Client: My target is the BRCT domain of DNA ligase from Synechococcus sp.: AVSQVLAGKKFVITGTLPTLSRQQAKAWIESRGGKVTASVSRQTDYVVVGSDPGSKLKQAQALGIPLLSEAELLALDPK

My starting antibody Fv is: VH: EVQLVESGGGLVQPGGSLRLSCAASGFLLKDREMNWVRQAPGKGLEWVGQIRAQVSGSTTHYAESVKGRFTISRDDSKNSLYLQMNSLKTEDTAVYYCARMWIALGGAFDYWGQGTTVTVSS VL: DIVMTQTPLSLSVTPGQPASISCKSSQSVVNSRGNTFLNWVLQKPGQSPQRLIYEVSNRASGVPDRFSGSGSGTDFTLKISRVEAEDVGVYYCMQALDLVTFGQGTKLEIK

Where do they meet?

Consultant: The structures and every effect on binding are computed predictions, not measurements. Numbering is sequential along each chain.

The heavy chain covers a largely nonpolar patch. Its CDR-H3 lies against target Tyr46, Leu68, Pro78 and the helical Ala75 and Leu76. Heavy-chain Val55 meets target Val49 and Ser69, and the heavy-chain Asp31 backbone hydrogen-bonds to that serine.

The light chain takes a polar edge. Its Arg33 hydrogen-bonds to target loop backbone, its Asn35 to target Lys9 and Asp45, and its Glu55 forms a salt bridge with that lysine.

Client: What does heavy-chain I103M, in CDR-H3, do?

Consultant: It is predicted to weaken binding greatly. Ile103 only grazes target Leu68 and Glu72, yet methionine leaves no reliable pose. A longer, unbranched side chain may fit poorly here.

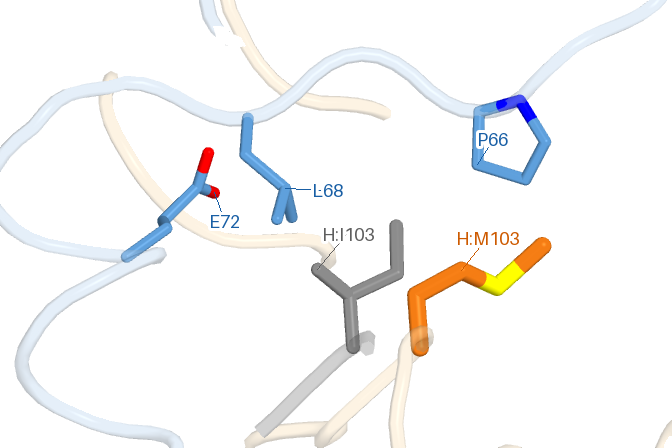
Heavy-chain I103M, with the old side chain gray, the new one orange, and target Pro66, Leu68 and Glu72 blue. Only one of the repeated predictions is pictured each time, with dashes for its possible hydrogen bonds; the description keeps to bonds found in a majority of the models.

Client: And heavy-chain W102L, next door?

Consultant: Computed binding goes up sharply. Tryptophan hydrogen-bonds to the target Ala75 backbone and rests against Ala75 and Pro78. Leucine gives up that bond and lies against target Ala75 and Leu76, suggesting that a smaller aliphatic group suits this helix. This becomes the best design so far, so the mutation carries forward.

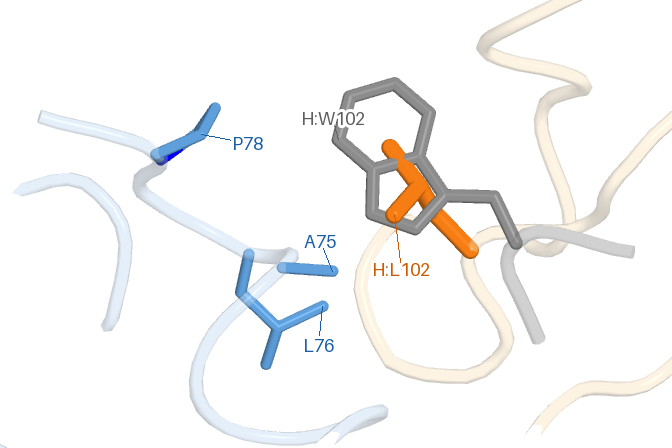
Heavy-chain W102L beside target Ala75, Leu76 and Pro78.

Client: How does light-chain R33F, in CDR-L1, compare with that?

Consultant: It ranks far worse. In the best design so far, Arg33 hydrogen-bonds to the backbone of target Arg42, Thr44 and Leu63. Phenylalanine's ring cannot donate such bonds, which probably explains why no dependable pose emerges.

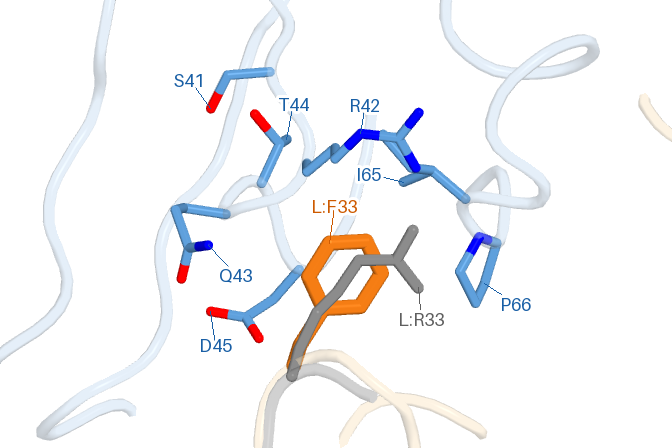
Light-chain R33F laid onto the earlier pose, near target Arg42, Thr44 and Ile65.

Client: What about heavy-chain I103A?

Consultant: It is computed to be unfavorable. Ile103 now rests on target Leu68, whereas alanine meets Glu72 instead. Heavy-chain Val55 and Ala104 also lose target Leu68, and heavy-chain Leu105 loses target Val5, so isoleucine may support the surrounding packing.

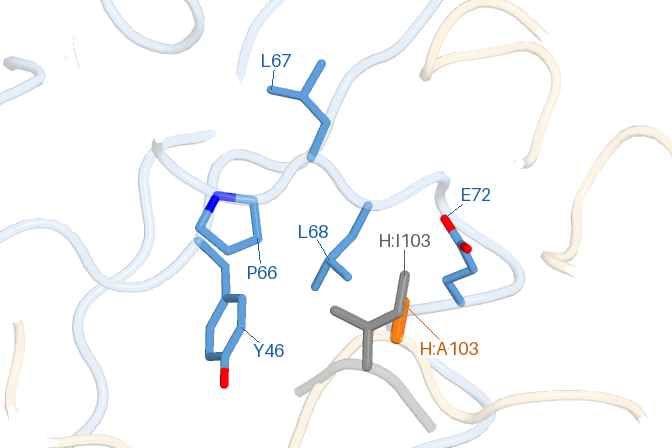
Heavy-chain I103A with target Tyr46, Leu68 and Glu72.

Client: And glutamine there, heavy-chain I103Q?

Consultant: Computed binding goes down. Glutamine keeps target Leu68 and adds Glu72, but heavy-chain Val55 and Leu105 again lose target Leu68 and Val5, respectively. Together, these substitutions suggest a preference for isoleucine's branched, nonpolar shape.

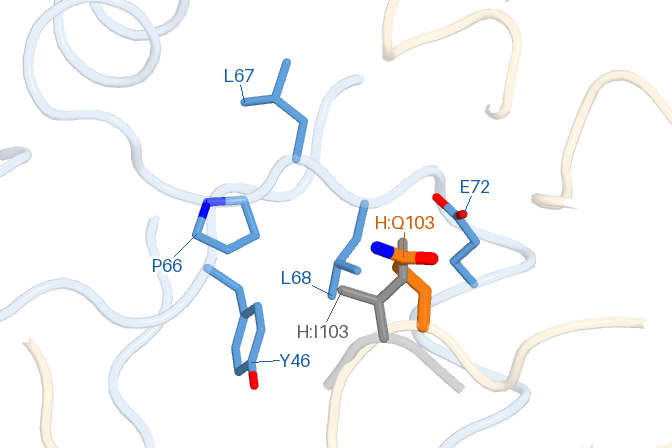
Heavy-chain I103Q with target Tyr46, Leu68 and Glu72.

Client: In CDR-H2, what happens with heavy-chain V55Y?

Consultant: It ranks much worse. Valine nestles against target Val49, Leu68 and Ser69, while the tyrosine variant cannot be placed with confidence. The ring may be too bulky for that space.

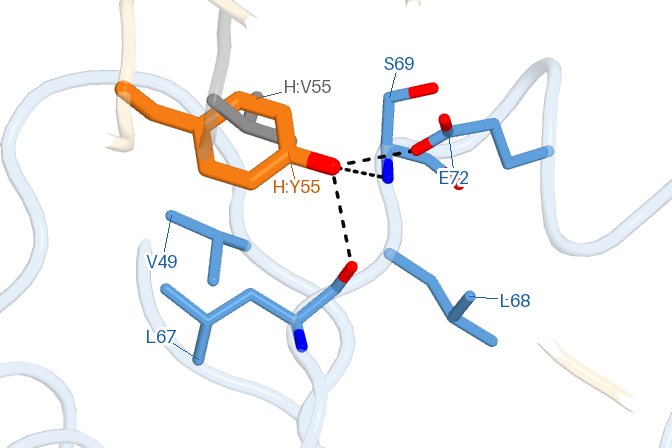
Heavy-chain V55Y near target Val49, Leu68 and Ser69.

Client: How does heavy-chain R32K, in CDR-H1, fare?

Consultant: Computed binding falls steeply. Arginine lies along target Ala71 and Glu72, whereas lysine keeps only Glu72. Both are positive, so arginine's reach and flat end may matter more than its charge.

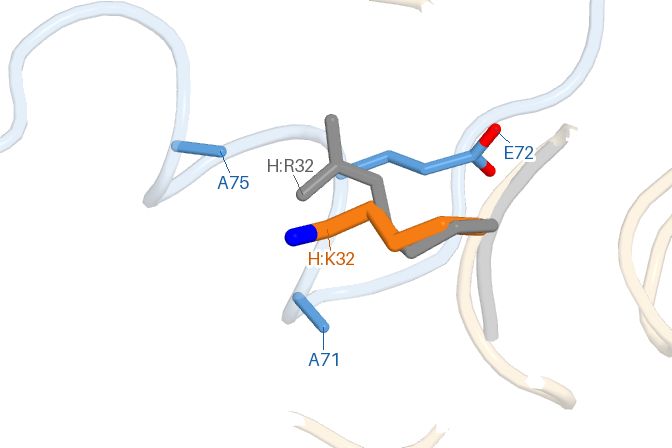
Heavy-chain R32K beside target Ala71, Glu72 and Ala75.

Client: And heavy-chain S56G, in CDR-H2?

Consultant: It is predicted to weaken binding. Serine just brushes target Leu67, and glycine makes no lasting contact. Glycine might loosen the loop, but the contacts explain little.

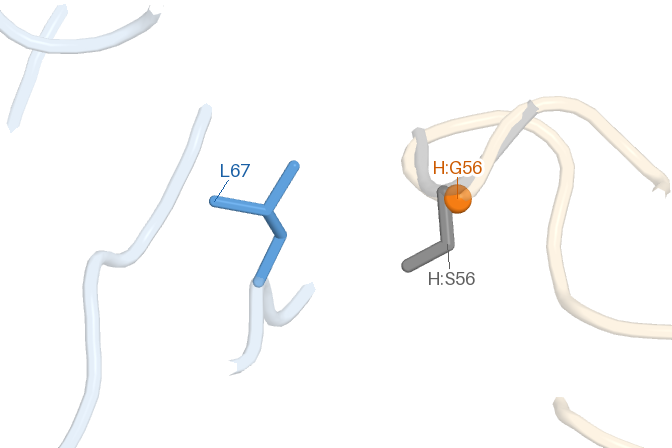
Heavy-chain S56G near target Leu67.

Client: What about the framework mutation light-chain Y54F?

Consultant: It ranks worse. Tyrosine leans on target Val5, a contact phenylalanine fails to hold. Heavy-chain Leu105 also loses that valine, and heavy-chain Val55 and Ala104 lose target Leu68. Only a hydroxyl is removed, so that group may help seat both chains.

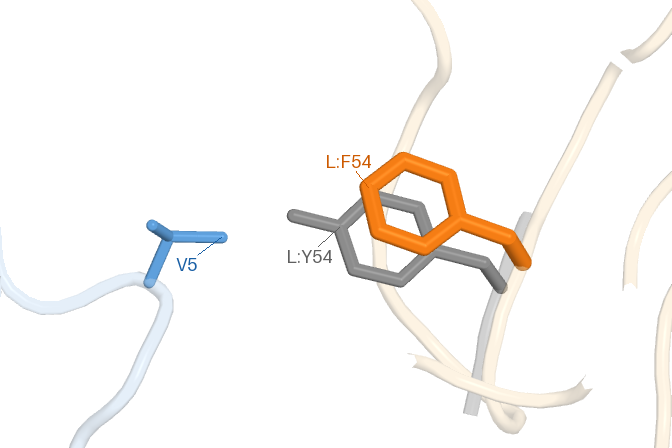
Light-chain Y54F beside target Val5.

Client: Back in CDR-H3, what does heavy-chain L105H do?

Consultant: Computed binding is about unchanged, and leucine stays. Leucine touches target Val5 and Leu76. Histidine loses Val5 but keeps Leu76 and hydrogen-bonds to its backbone, while light-chain Arg33 gains packing against target Thr44. These changes may cancel out.

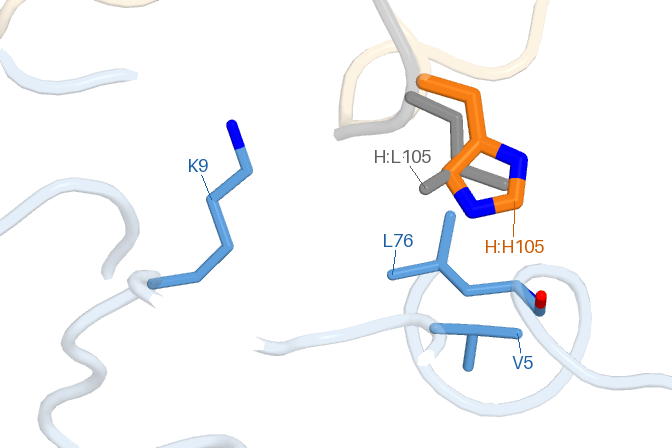
Heavy-chain L105H with target Val5, Lys9 and Leu76.

Client: And light-chain Y54N?

Consultant: It is computed to be strongly unfavorable. In place of tyrosine's contact with target Val5, there is no trustworthy pose at all. Since phenylalanine costs less, both the ring and the hydroxyl probably contribute.

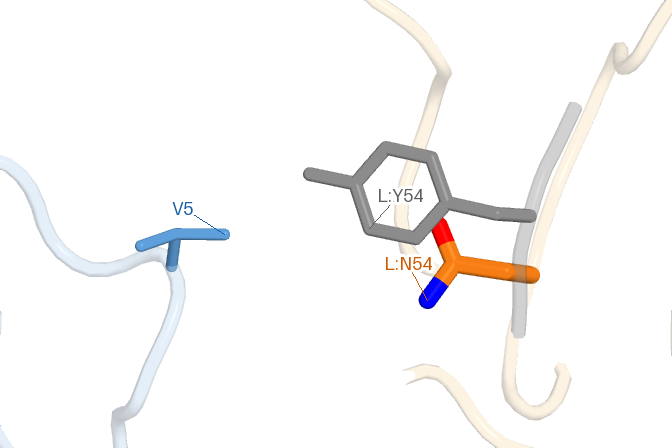
Light-chain Y54N beside target Val5.

Client: How does the heavy-chain L105G trial go?

Consultant: It ranks about the same and is not kept. Glycine loses target Val5 and scarcely reaches Leu76. Heavy-chain Val55 loses target Leu68, while light-chain Arg33 gains packing on target Thr44. The leucine side chain appears dispensable despite its contacts.

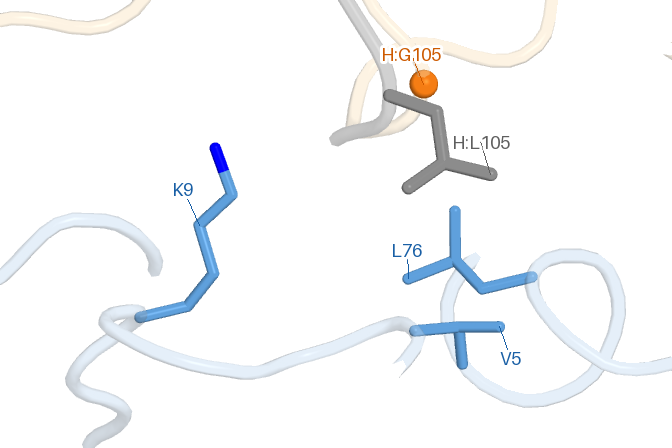
Heavy-chain L105G with target Val5, Lys9 and Leu76.

Client: What about heavy-chain R32E?

Consultant: It is predicted to weaken binding severely. Arginine's packing on target Ala71 and Glu72 gives way to a hydrogen bond with Ser69, and the new negative charge sits near Glu72, probably repelling it. The pose shifts: CDR-H3 gains contacts with target Glu72 and Ala75, but heavy-chain Asp31 loses target Ser69 and Ala71, and heavy-chain Val55 loses target Leu68.

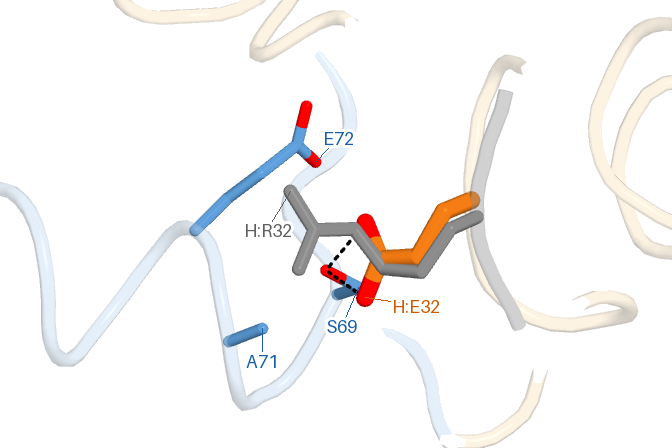
Heavy-chain R32E, with the old binder laid onto the new pose, near target Ser69, Ala71 and Glu72.

Client: And light-chain F37M, in CDR-L1?

Consultant: Computed binding drops sharply. Phenylalanine only skims target Tyr46, yet methionine leaves the pose uncertain. So slight a contact does not explain this, though the ring might brace nearby antibody loops.

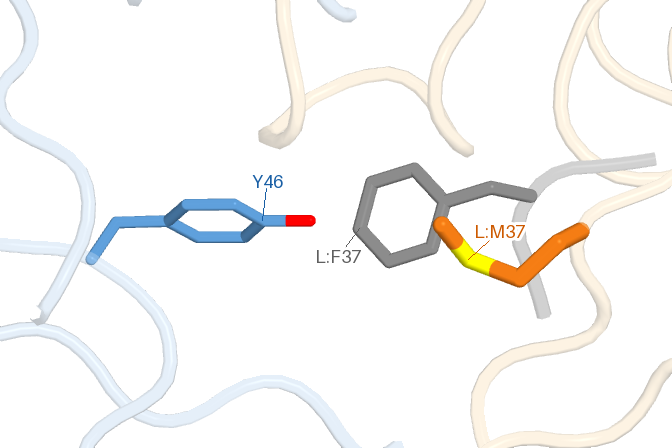
Light-chain F37M near target Tyr46.

Client: What does heavy-chain E33T, in CDR-H1, do?

Consultant: It is predicted to strengthen binding, and joins heavy-chain W102L in the best design so far. Both side chains make only marginal contact with target Glu72. Removing a negative charge near that glutamate plausibly eases repulsion.

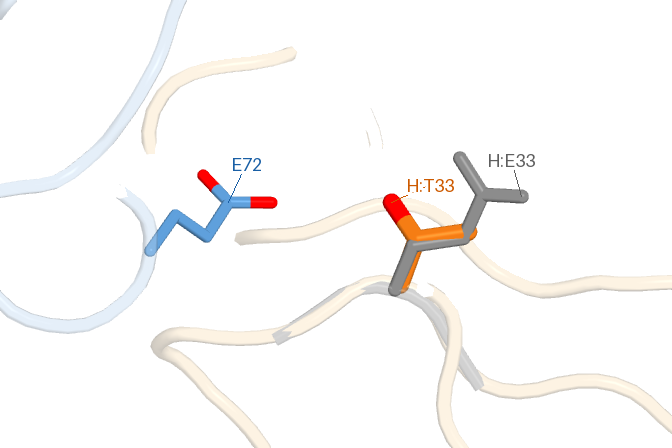
Heavy-chain E33T near target Glu72.

Client: How about heavy-chain A53I, in CDR-H2?

Consultant: It ranks worse. Alanine hardly reaches target Glu72, while isoleucine packs against Leu68 and Ser69, and the heavy-chain Ala104 backbone gains a hydrogen bond to target Tyr46. However, heavy-chain Val55 loses target Leu68, heavy-chain Leu105 loses target Val5, and light-chain Arg33 loses its bond to target Thr44. The added bulk may disturb the wider fit.

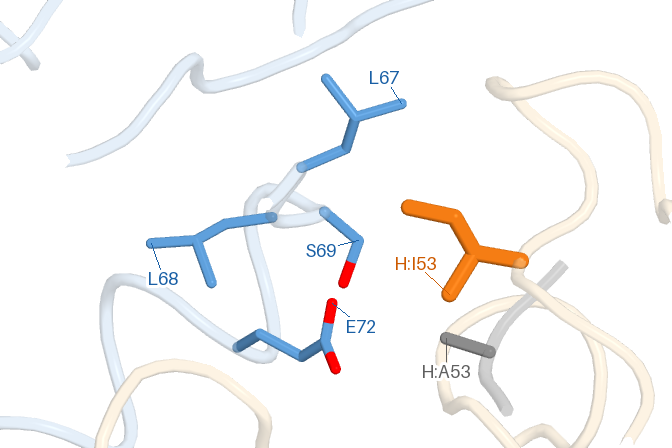
Heavy-chain A53I with target Leu68, Ser69 and Glu72.

Client: And heavy-chain R32F?

Consultant: It is computed to be favorable, and is kept. In the best design so far, arginine rests only on target Glu72, whereas phenylalanine spans Ala71, Glu72 and Ala75. Taken with lysine and glutamate, this suggests that the helix favors a broad, flat side chain and needs no positive charge.

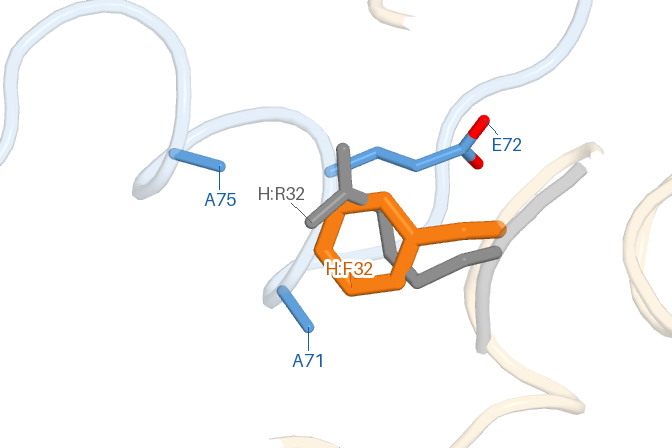
Heavy-chain R32F beside target Ala71, Glu72 and Ala75.

Client: Which design ranks best overall?

Consultant: The one with heavy-chain R32F, E33T and W102L. It ranks far better than the start, and its interface is confidently predicted. Its sequence is: VH: EVQLVESGGGLVQPGGSLRLSCAASGFLLKDFTMNWVRQAPGKGLEWVGQIRAQVSGSTTHYAESVKGRFTISRDDSKNSLYLQMNSLKTEDTAVYYCARMLIALGGAFDYWGQGTTVTVSS VL: DIVMTQTPLSLSVTPGQPASISCKSSQSVVNSRGNTFLNWVLQKPGQSPQRLIYEVSNRASGVPDRFSGSGSGTDFTLKISRVEAEDVGVYYCMQALDLVTFGQGTKLEIK

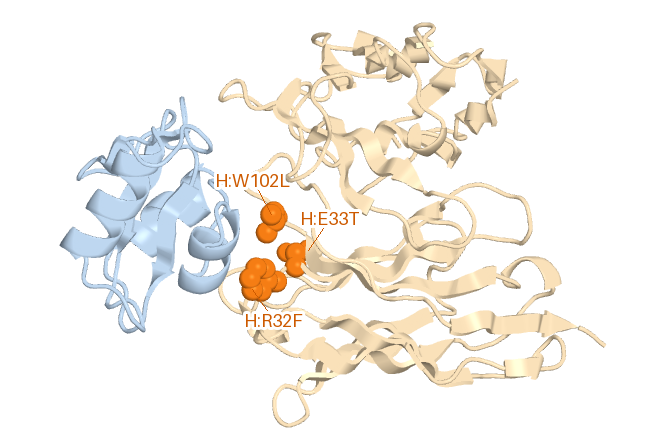
The whole final complex, with the target pale blue, the binder pale orange and the side chains that differ from the start as orange spheres.

Client: So what does this target want from a binder?

Consultant: The predictions favor closely fitted nonpolar groups on the heavy chain: flat Phe32 and aliphatic Leu102 against the target's Ala71 to Leu76 helix, with branched Val55 and Ile103 and small Ala104 around target Leu68. They prefer neutral threonine to glutamate at heavy-chain 33, while heavy-chain 105 tolerates histidine or glycine.

On the light chain, they favor Arg33 donating hydrogen bonds to target backbone, along with aromatic Phe37 and Tyr54. Light-chain Asn35 and Glu55 and heavy-chain Asp31 retain their polar contacts, though no trial tests them.

The predictions argue against negative charge near target Glu72, extra bulk at heavy-chain 53, 55 or 102, lysine at heavy-chain 32 and glycine at heavy-chain 56. They also caution against treating a lightly contacting residue as free to change.